# Fitting an antibody to an archaeal glutaredoxin domain

A helical surface rich in lysine poses a mixed chemical problem, because each lysine ends in a positive charge but reaches it through a flexible hydrocarbon stem. Here an antibody Fv faced such a site on an archaeal glutaredoxin domain-containing protein.

Target: MIEIYGKSNCGYCDKSVNLAKKYKLKYEYKDATDLDTYSELLEKIGTVPTVPQIFWNGNHIGGYESFVTEIENTREYGQDGF

Starting Fv: VH: QVQLQESGPGLVKPSQTLSLTCSFSGFSLSESGMGVGWIRQPSGKGLEWLAHIWSDDDKFYNPSLKSRLTISKDTSKNQVSLKITSVTAADTAVYFCARVHSTDPYIADWGQGTLVTVSS VL: DIQMTQSTSSLSASVGDRVTITCRASQDTYLPVSWYQQKPGKAVKLLIYYDDDLASGVPSRFSGSGSGTDYTLTISSLQQEDFATYFCLQFDYDSWTFGQGTKLEIK

Modelled complex:
């Protein structure tokens, strides 16, 4: 389960959604401009310096580049479908 | 119901500015994530991306042509315009506009194309 | 810069043949690949998106596959109407990269 905290008009947020779609990963997009959603994210990571912020199975992995790295690591170990 | 139609001058003299307009219906550039882009195809050659513009006015240009290109939108008129300065015979091509969406990374809707010839 | 290479510019085939068209990215960008069909006098038509998803209204004889740097479009049994030029595209928020195209001709 991938959770993507992002906003509209954010290129890396859209790239993160497209990465999940390409690899057919189950994901949920959360709008960090919504005050309740922003407060949820702030409680989880303490500060929100940028979007996107991405969680994989509840674990905070970072932004888009970290998402790419995590996908690489998963495929390197030969896991099917993730 | 998505339709895009290119309009342009047909014939342009070298060194002049080529102006193209994409008029569209079935969507709006007021919708988040929506975009319109321009592609050209010289006779017998492949497709070349020129530029695209997003609903938030974010703009991207083919680096090899960037100094000659200007893209703009008029959201209320459902139009996107492209200008190409200092044209040469190498700019002779069919010009297409296309609708894109930032989380649908493919081009589902293309215009029919308009031929522009650069000739003395 | 990322390049998409279709090494075969022209391919001759007969009706009923299985045809495979390839597209190679200069590096793995983790971006999805889409495939298009172009015929003279007709609008460009989307065939495949997200590497292997079939677009609405496209016959099931078309399929896509690939990952990393190597992508293919396959036509399992070529029909008369399939003689056209085929392009791959790697789409990104800030740039679009087309392959050079592969023209499929009657043998």

All structures and binding outcomes were predicted by computation, not measured. Each step made swaps in the template, the best design so far. Numbering is sequential along each chain, and residues without a heavy-chain or light-chain label belong to the target.

## Step 1: heavy-chain S55Y/T103I

Heavy-chain S55 had no steady contact, while heavy-chain T103 lay against D14 and V17, its backbone hydrogen-bonded to K21. With these swaps, the target was predicted to find the Fv a looser partner. Tyrosine hydrogen-bonded to N9 and isoleucine kept threonine's contacts, leaving the loss unexplained.

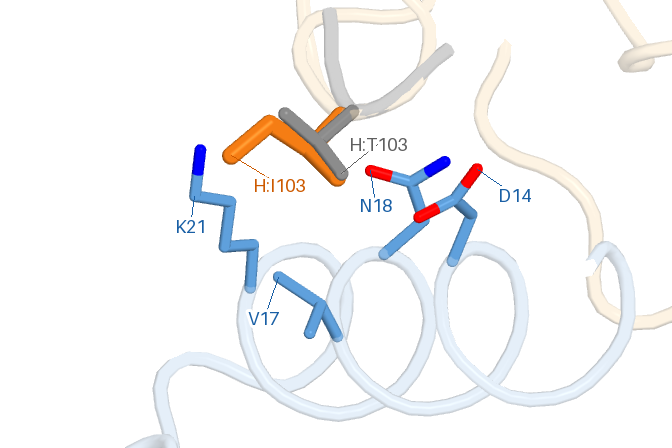
Heavy-chain T103I, old side chain gray and new orange, with target D14, V17, N18 and K21 in blue. These views use one predicted model apiece and draw its polar contacts as dashes; the text goes by what most predictions agree on, which may be fewer bonds.

## Step 2: heavy-chain T103I, light-chain Y30H

The same threonine swap accompanied one at light-chain Y30, which touched V68 and hydrogen-bonded to E72. The variant outperformed the template in prediction and replaced it. Isoleucine preserved the old contacts. So did histidine, which also reached L19 and hydrogen-bonded to Y23. Its smaller polar ring may have fitted better, although neither swap was tested alone.

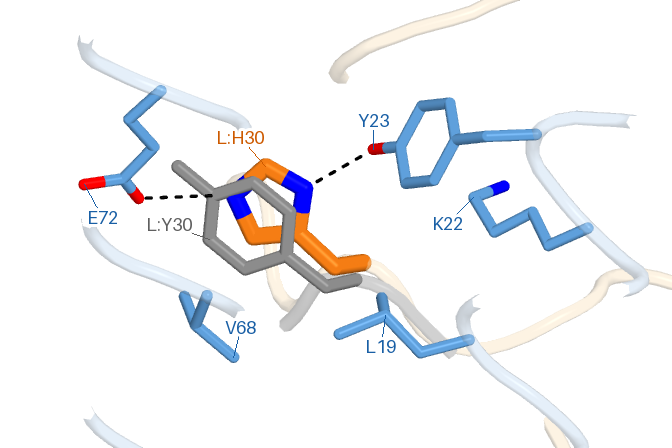
Light-chain Y30H with L19, Y23, V68 and E72.

## Step 3: heavy-chain S102F

Heavy-chain S102 hydrogen-bonded to D14 and, through its backbone, to N18. The swap produced much weaker predicted binding. Phenylalanine pressed against G11, D14 and K15 but lost the D14 bond, and contacts elsewhere rearranged. A bulky nonpolar ring probably made a poor substitute for a hydroxyl beside a carboxylate.

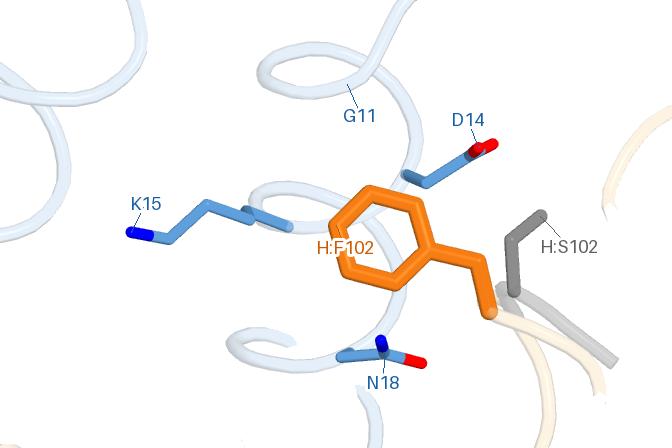
Heavy-chain S102F with G11, D14, K15 and N18.

## Step 4: heavy-chain I103F, light-chain D92Y

Heavy-chain I103 rested on D14 and V17, and light-chain D92 formed a salt bridge with K15. This variant was modelled as a far weaker binder. Phenylalanine additionally reached Y29, while tyrosine touched K15 and hydrogen-bonded to the G11 backbone. The lost charge pair or the added bulk may have outweighed those gains.

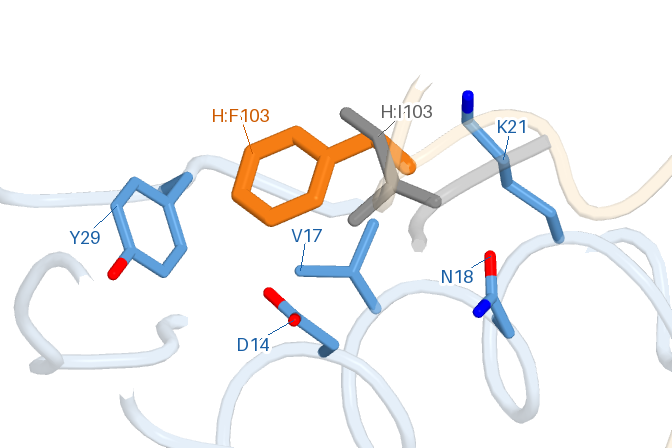
Heavy-chain I103F with D14, V17, K21 and Y29.

## Step 5: heavy-chain S102N, light-chain D51A

Heavy-chain S102 supplied a hydrogen bond to D14, and light-chain D51 a salt bridge to K22. The computed binding verdict was sharply worse. No reliable pose emerged, so new contacts could not be read. Disturbing both polar anchors together was a plausible cause.

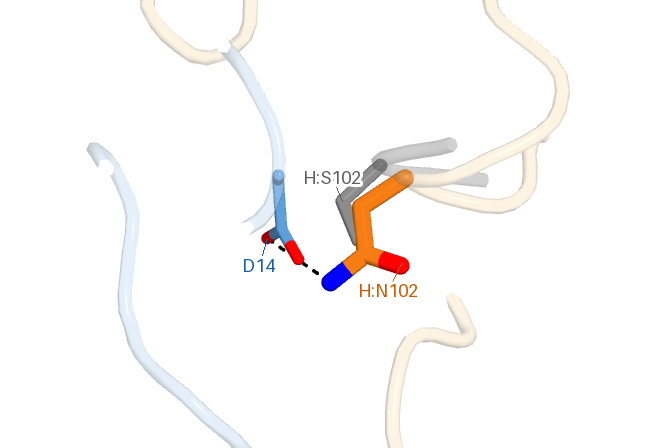
Heavy-chain S102N with D14.

## Step 6: heavy-chain S55Y, light-chain Y50W

Heavy-chain S55 lacked a steady partner, whereas light-chain Y50 hydrogen-bonded to N18 and lay along K21 and K22. The pair was predicted to be roughly neutral for binding, and the template stayed. The new tyrosine bonded to N9. Tryptophan covered N18, K21 and K22 without the hydrogen bond, and light-chain D53 lost its bridge to K24. Gains and losses may have cancelled.

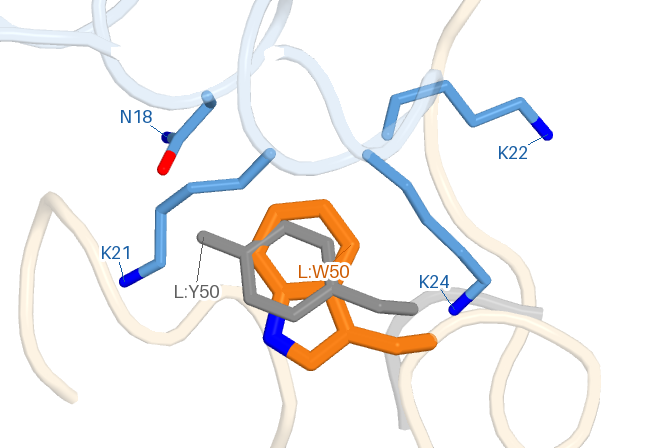
Light-chain Y50W with N18, K21, K22 and K24.

## Step 7: light-chain H30Y/F91N

Light-chain H30 touched L19 and V68 and hydrogen-bonded to Y23 and E72; light-chain F91 made no lasting contact. Once both were swapped, the Fv was expected to hold the target more loosely. Tyrosine gave up L19 and Y23, and asparagine found no partner. Those losses could explain the result, as could altered packing within the antibody.

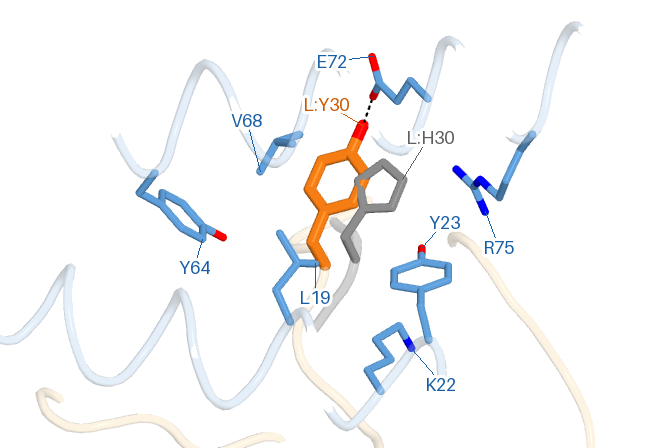
Light-chain H30Y with L19, Y23, Y64, V68 and E72.

## Step 8: heavy-chain S32Y, light-chain H30Y

Heavy-chain S32 only grazed S8 and N9, while light-chain H30 spanned L19, Y23, V68 and E72. In the model, this variant greatly underperformed the template. Heavy-chain Y32 met S8 and hydrogen-bonded to D14, but the L19 and Y23 contacts vanished again, and light-chain Y93 left G11. The new bond apparently could not compensate.

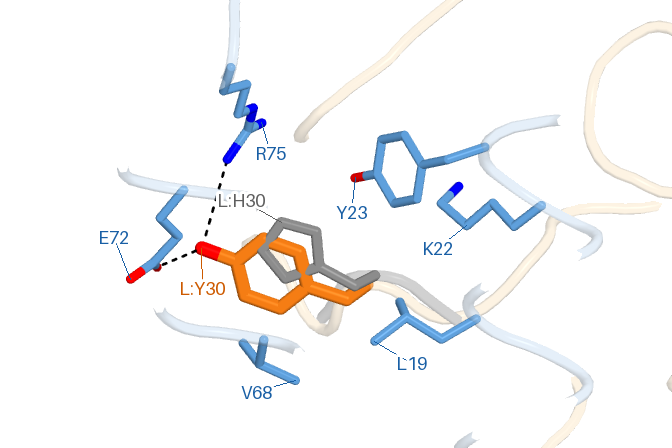
Light-chain H30Y with L19, Y23, V68 and E72.

## Step 9: heavy-chain I103W, light-chain P32Q

Heavy-chain I103 contacted D14, V17 and K21, and light-chain P32 brushed K22. What these swaps produced was far weaker computed binding. Tryptophan reached Y29 and bonded to D14, while glutamine scarcely met K15 and N18. The pose shifted, and heavy-chain S102 lost its hydrogen bonds, suggesting that the larger residues did not fit the original arrangement.

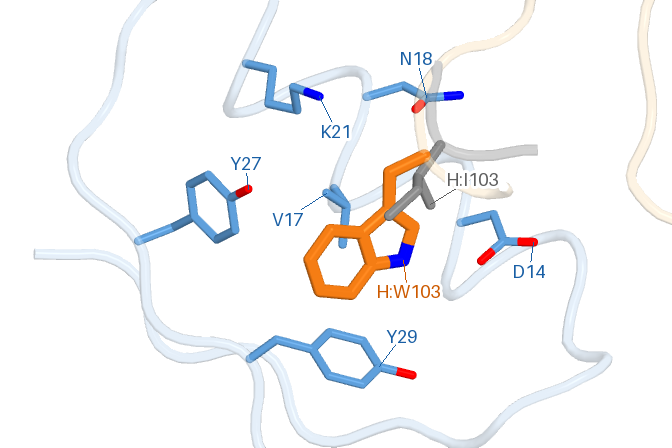
Heavy-chain I103W with D14, V17, K21 and Y29.

## Step 10: heavy-chain D56E/I103F

Heavy-chain D56 leaned on N9, and heavy-chain I103 on D14 and V17. The variant was a weaker predicted binder than the template. Glutamate retained N9 and phenylalanine again added Y29, so the contacts offered no explanation. Aromatic rings at heavy-chain position 103 had repeatedly accompanied losses, though always alongside another swap.

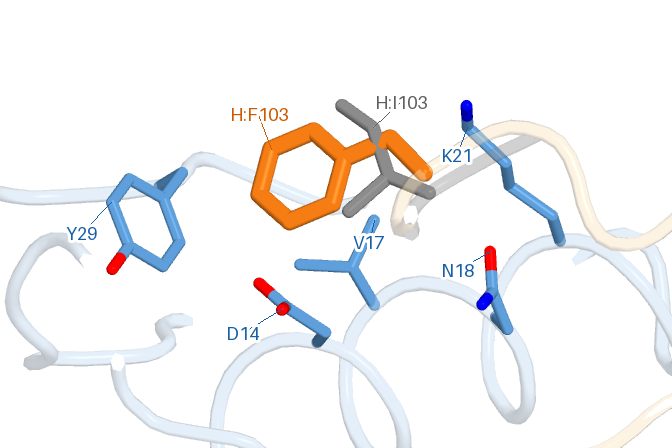
Heavy-chain I103F with D14, V17, K21 and Y29.

## Step 11: heavy-chain Y106E, light-chain P32I

Heavy-chain Y106 had no persistent target contact, and light-chain P32 only skimmed K22. Predicted binding improved, and both swaps entered the template. Isoleucine settled against N18 and K22, while glutamate found no steady partner. Light-chain Y93 and D94 engaged K15 through packing and a salt bridge, respectively, although other contacts went, including the bridge from heavy-chain D104 to K21. Closer packing or extra negative charge near the lysines may have helped.

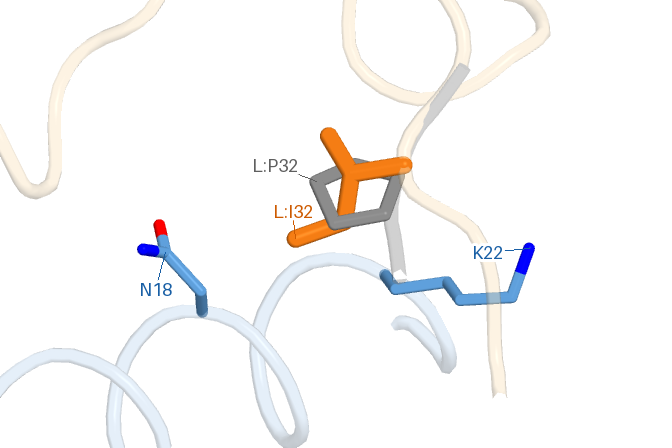
Light-chain P32I with N18 and K22.

## Step 12: heavy-chain S102G, light-chain Y93P

Heavy-chain S102 still bonded to D14, and light-chain Y93 covered G11 and K15. The change was computed to be strongly destabilizing for binding. Glycine kept only the backbone bond to N18, and proline hardly reached D14 and N18. Losing the hydroxyl and the ring probably mattered, and either new residue could also have altered its loop's shape.

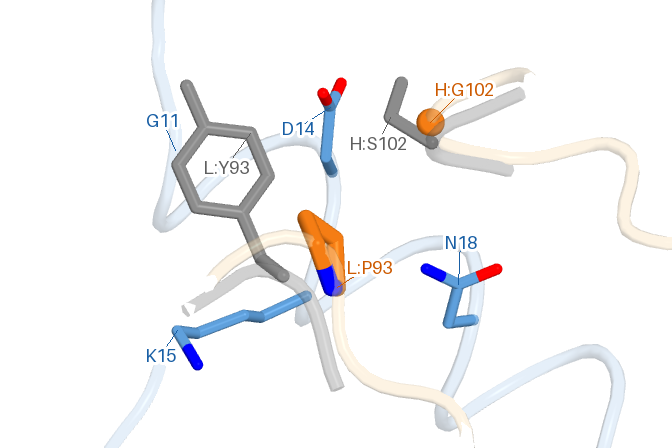
Heavy-chain S102G and light-chain Y93P with G11, D14, K15 and N18.

## Step 13: light-chain L31Y

Light-chain L31 held the target only through a backbone hydrogen bond to K22. With this swap, the Fv was predicted to be a tighter partner, and it became the template. Tyrosine kept that bond while lying against K15 and hydrogen-bonding to it, and light-chain H30 regained V68. Tyrosine likely suited both parts of the lysine, offering a ring to the stem and a hydroxyl to the tip.

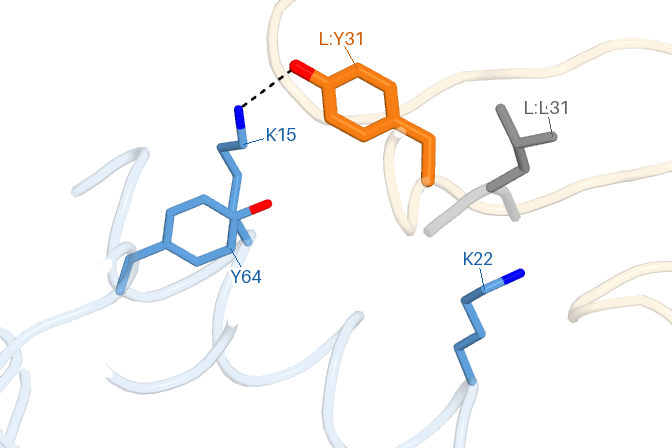
Light-chain L31Y with K15, K22 and Y64.

## Step 14: light-chain H30L/D52Q

Light-chain H30 hydrogen-bonded to Y23 and E72, and light-chain D52 paired with K24. The modelled variant underperformed the template. Leucine kept the packing and added I71 but made no hydrogen bonds, while glutamine let go of K24. Bonds to K15, N18 and K22 also disappeared elsewhere. Extra nonpolar contact seemingly could not replace these polar interactions.

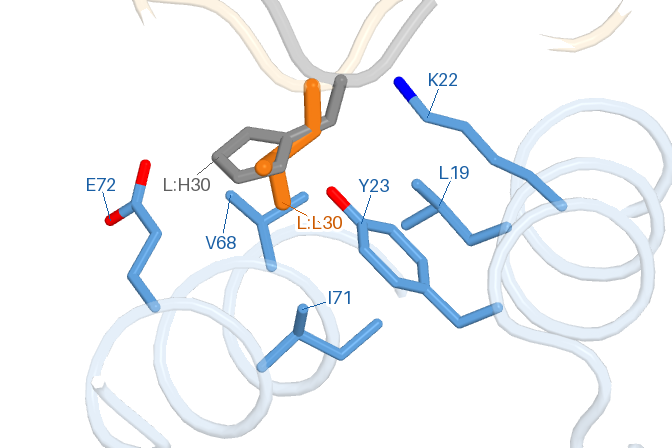
Light-chain H30L with L19, Y23, V68, I71 and E72.

## Step 15: light-chain Y50D

Light-chain Y50 lay across N18, K21 and K22 and hydrogen-bonded to N18. The swap produced far weaker predicted binding. The complex could not be placed with confidence. Since tryptophan had been tolerated in step 6, this position probably needed a broad ring more than a negative charge, despite the neighbouring lysines.

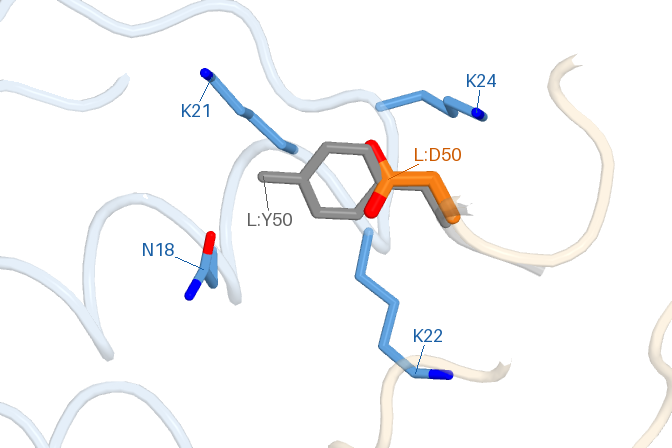
Light-chain Y50D laid onto the template's pose, with N18, K21, K22 and K24.

## The resulting design

The best design came from step 13 and carried heavy-chain T103I/Y106E and light-chain Y30H/L31Y/P32I. Its predicted binding was far better than the starting Fv's, with a confidently modelled interface.

Final Fv: VH: QVQLQESGPGLVKPSQTLSLTCSFSGFSLSESGMGVGWIRQPSGKGLEWLAHIWSDDDKFYNPSLKSRLTISKDTSKNQVSLKITSVTAADTAVYFCARVHSIDPEIADWGQGTLVTVSS VL: DIQMTQSTSSLSASVGDRVTITCRASQDTHYIVSWYQQKPGKAVKLLIYYDDDLASGVPSRFSGSGSGTDYTLTISSLQQEDFATYFCLQFDYDSWTFGQGTKLEIK

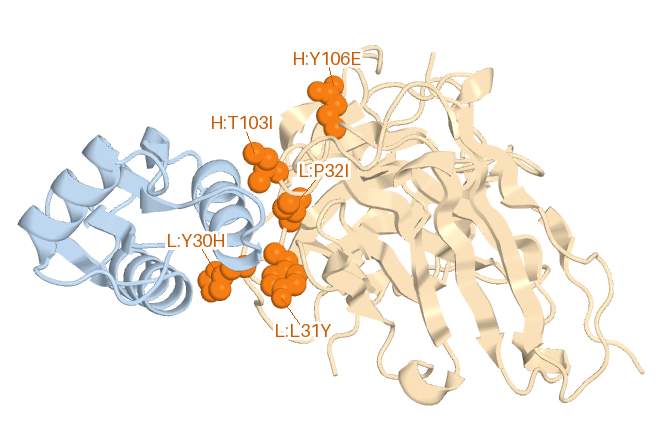
The final complex, target pale blue and binder pale orange, with side chains that differ from the start as orange spheres.

## What this target wants

The predictions favored meeting the lysines with both charge and packing. Light-chain D51 paired with K22, light-chain D52 and D53 with K24, and light-chain D94 with K15. Light-chain Y31 and Y93 provided rings against K15, as light-chain Y50 did against K21 and K22.

Elsewhere they favored compact side chains. Heavy-chain S102 offered a small hydroxyl to D14, and light-chain H30 linked Y23 and E72 while touching L19 and V68. Heavy-chain I103 lay against D14 and V17, and light-chain I32 against N18, though neither isoleucine's contribution was isolated.

The clearest things to avoid, each predicted from a single swap, were a bulky ring at heavy-chain 102 and aspartate in place of the ring at light-chain 50. Paired swaps also argued against aromatics at heavy-chain 103 and against replacing light-chain H30. Added contacts alone did not ensure better predicted binding, particularly when established hydrogen bonds were lost.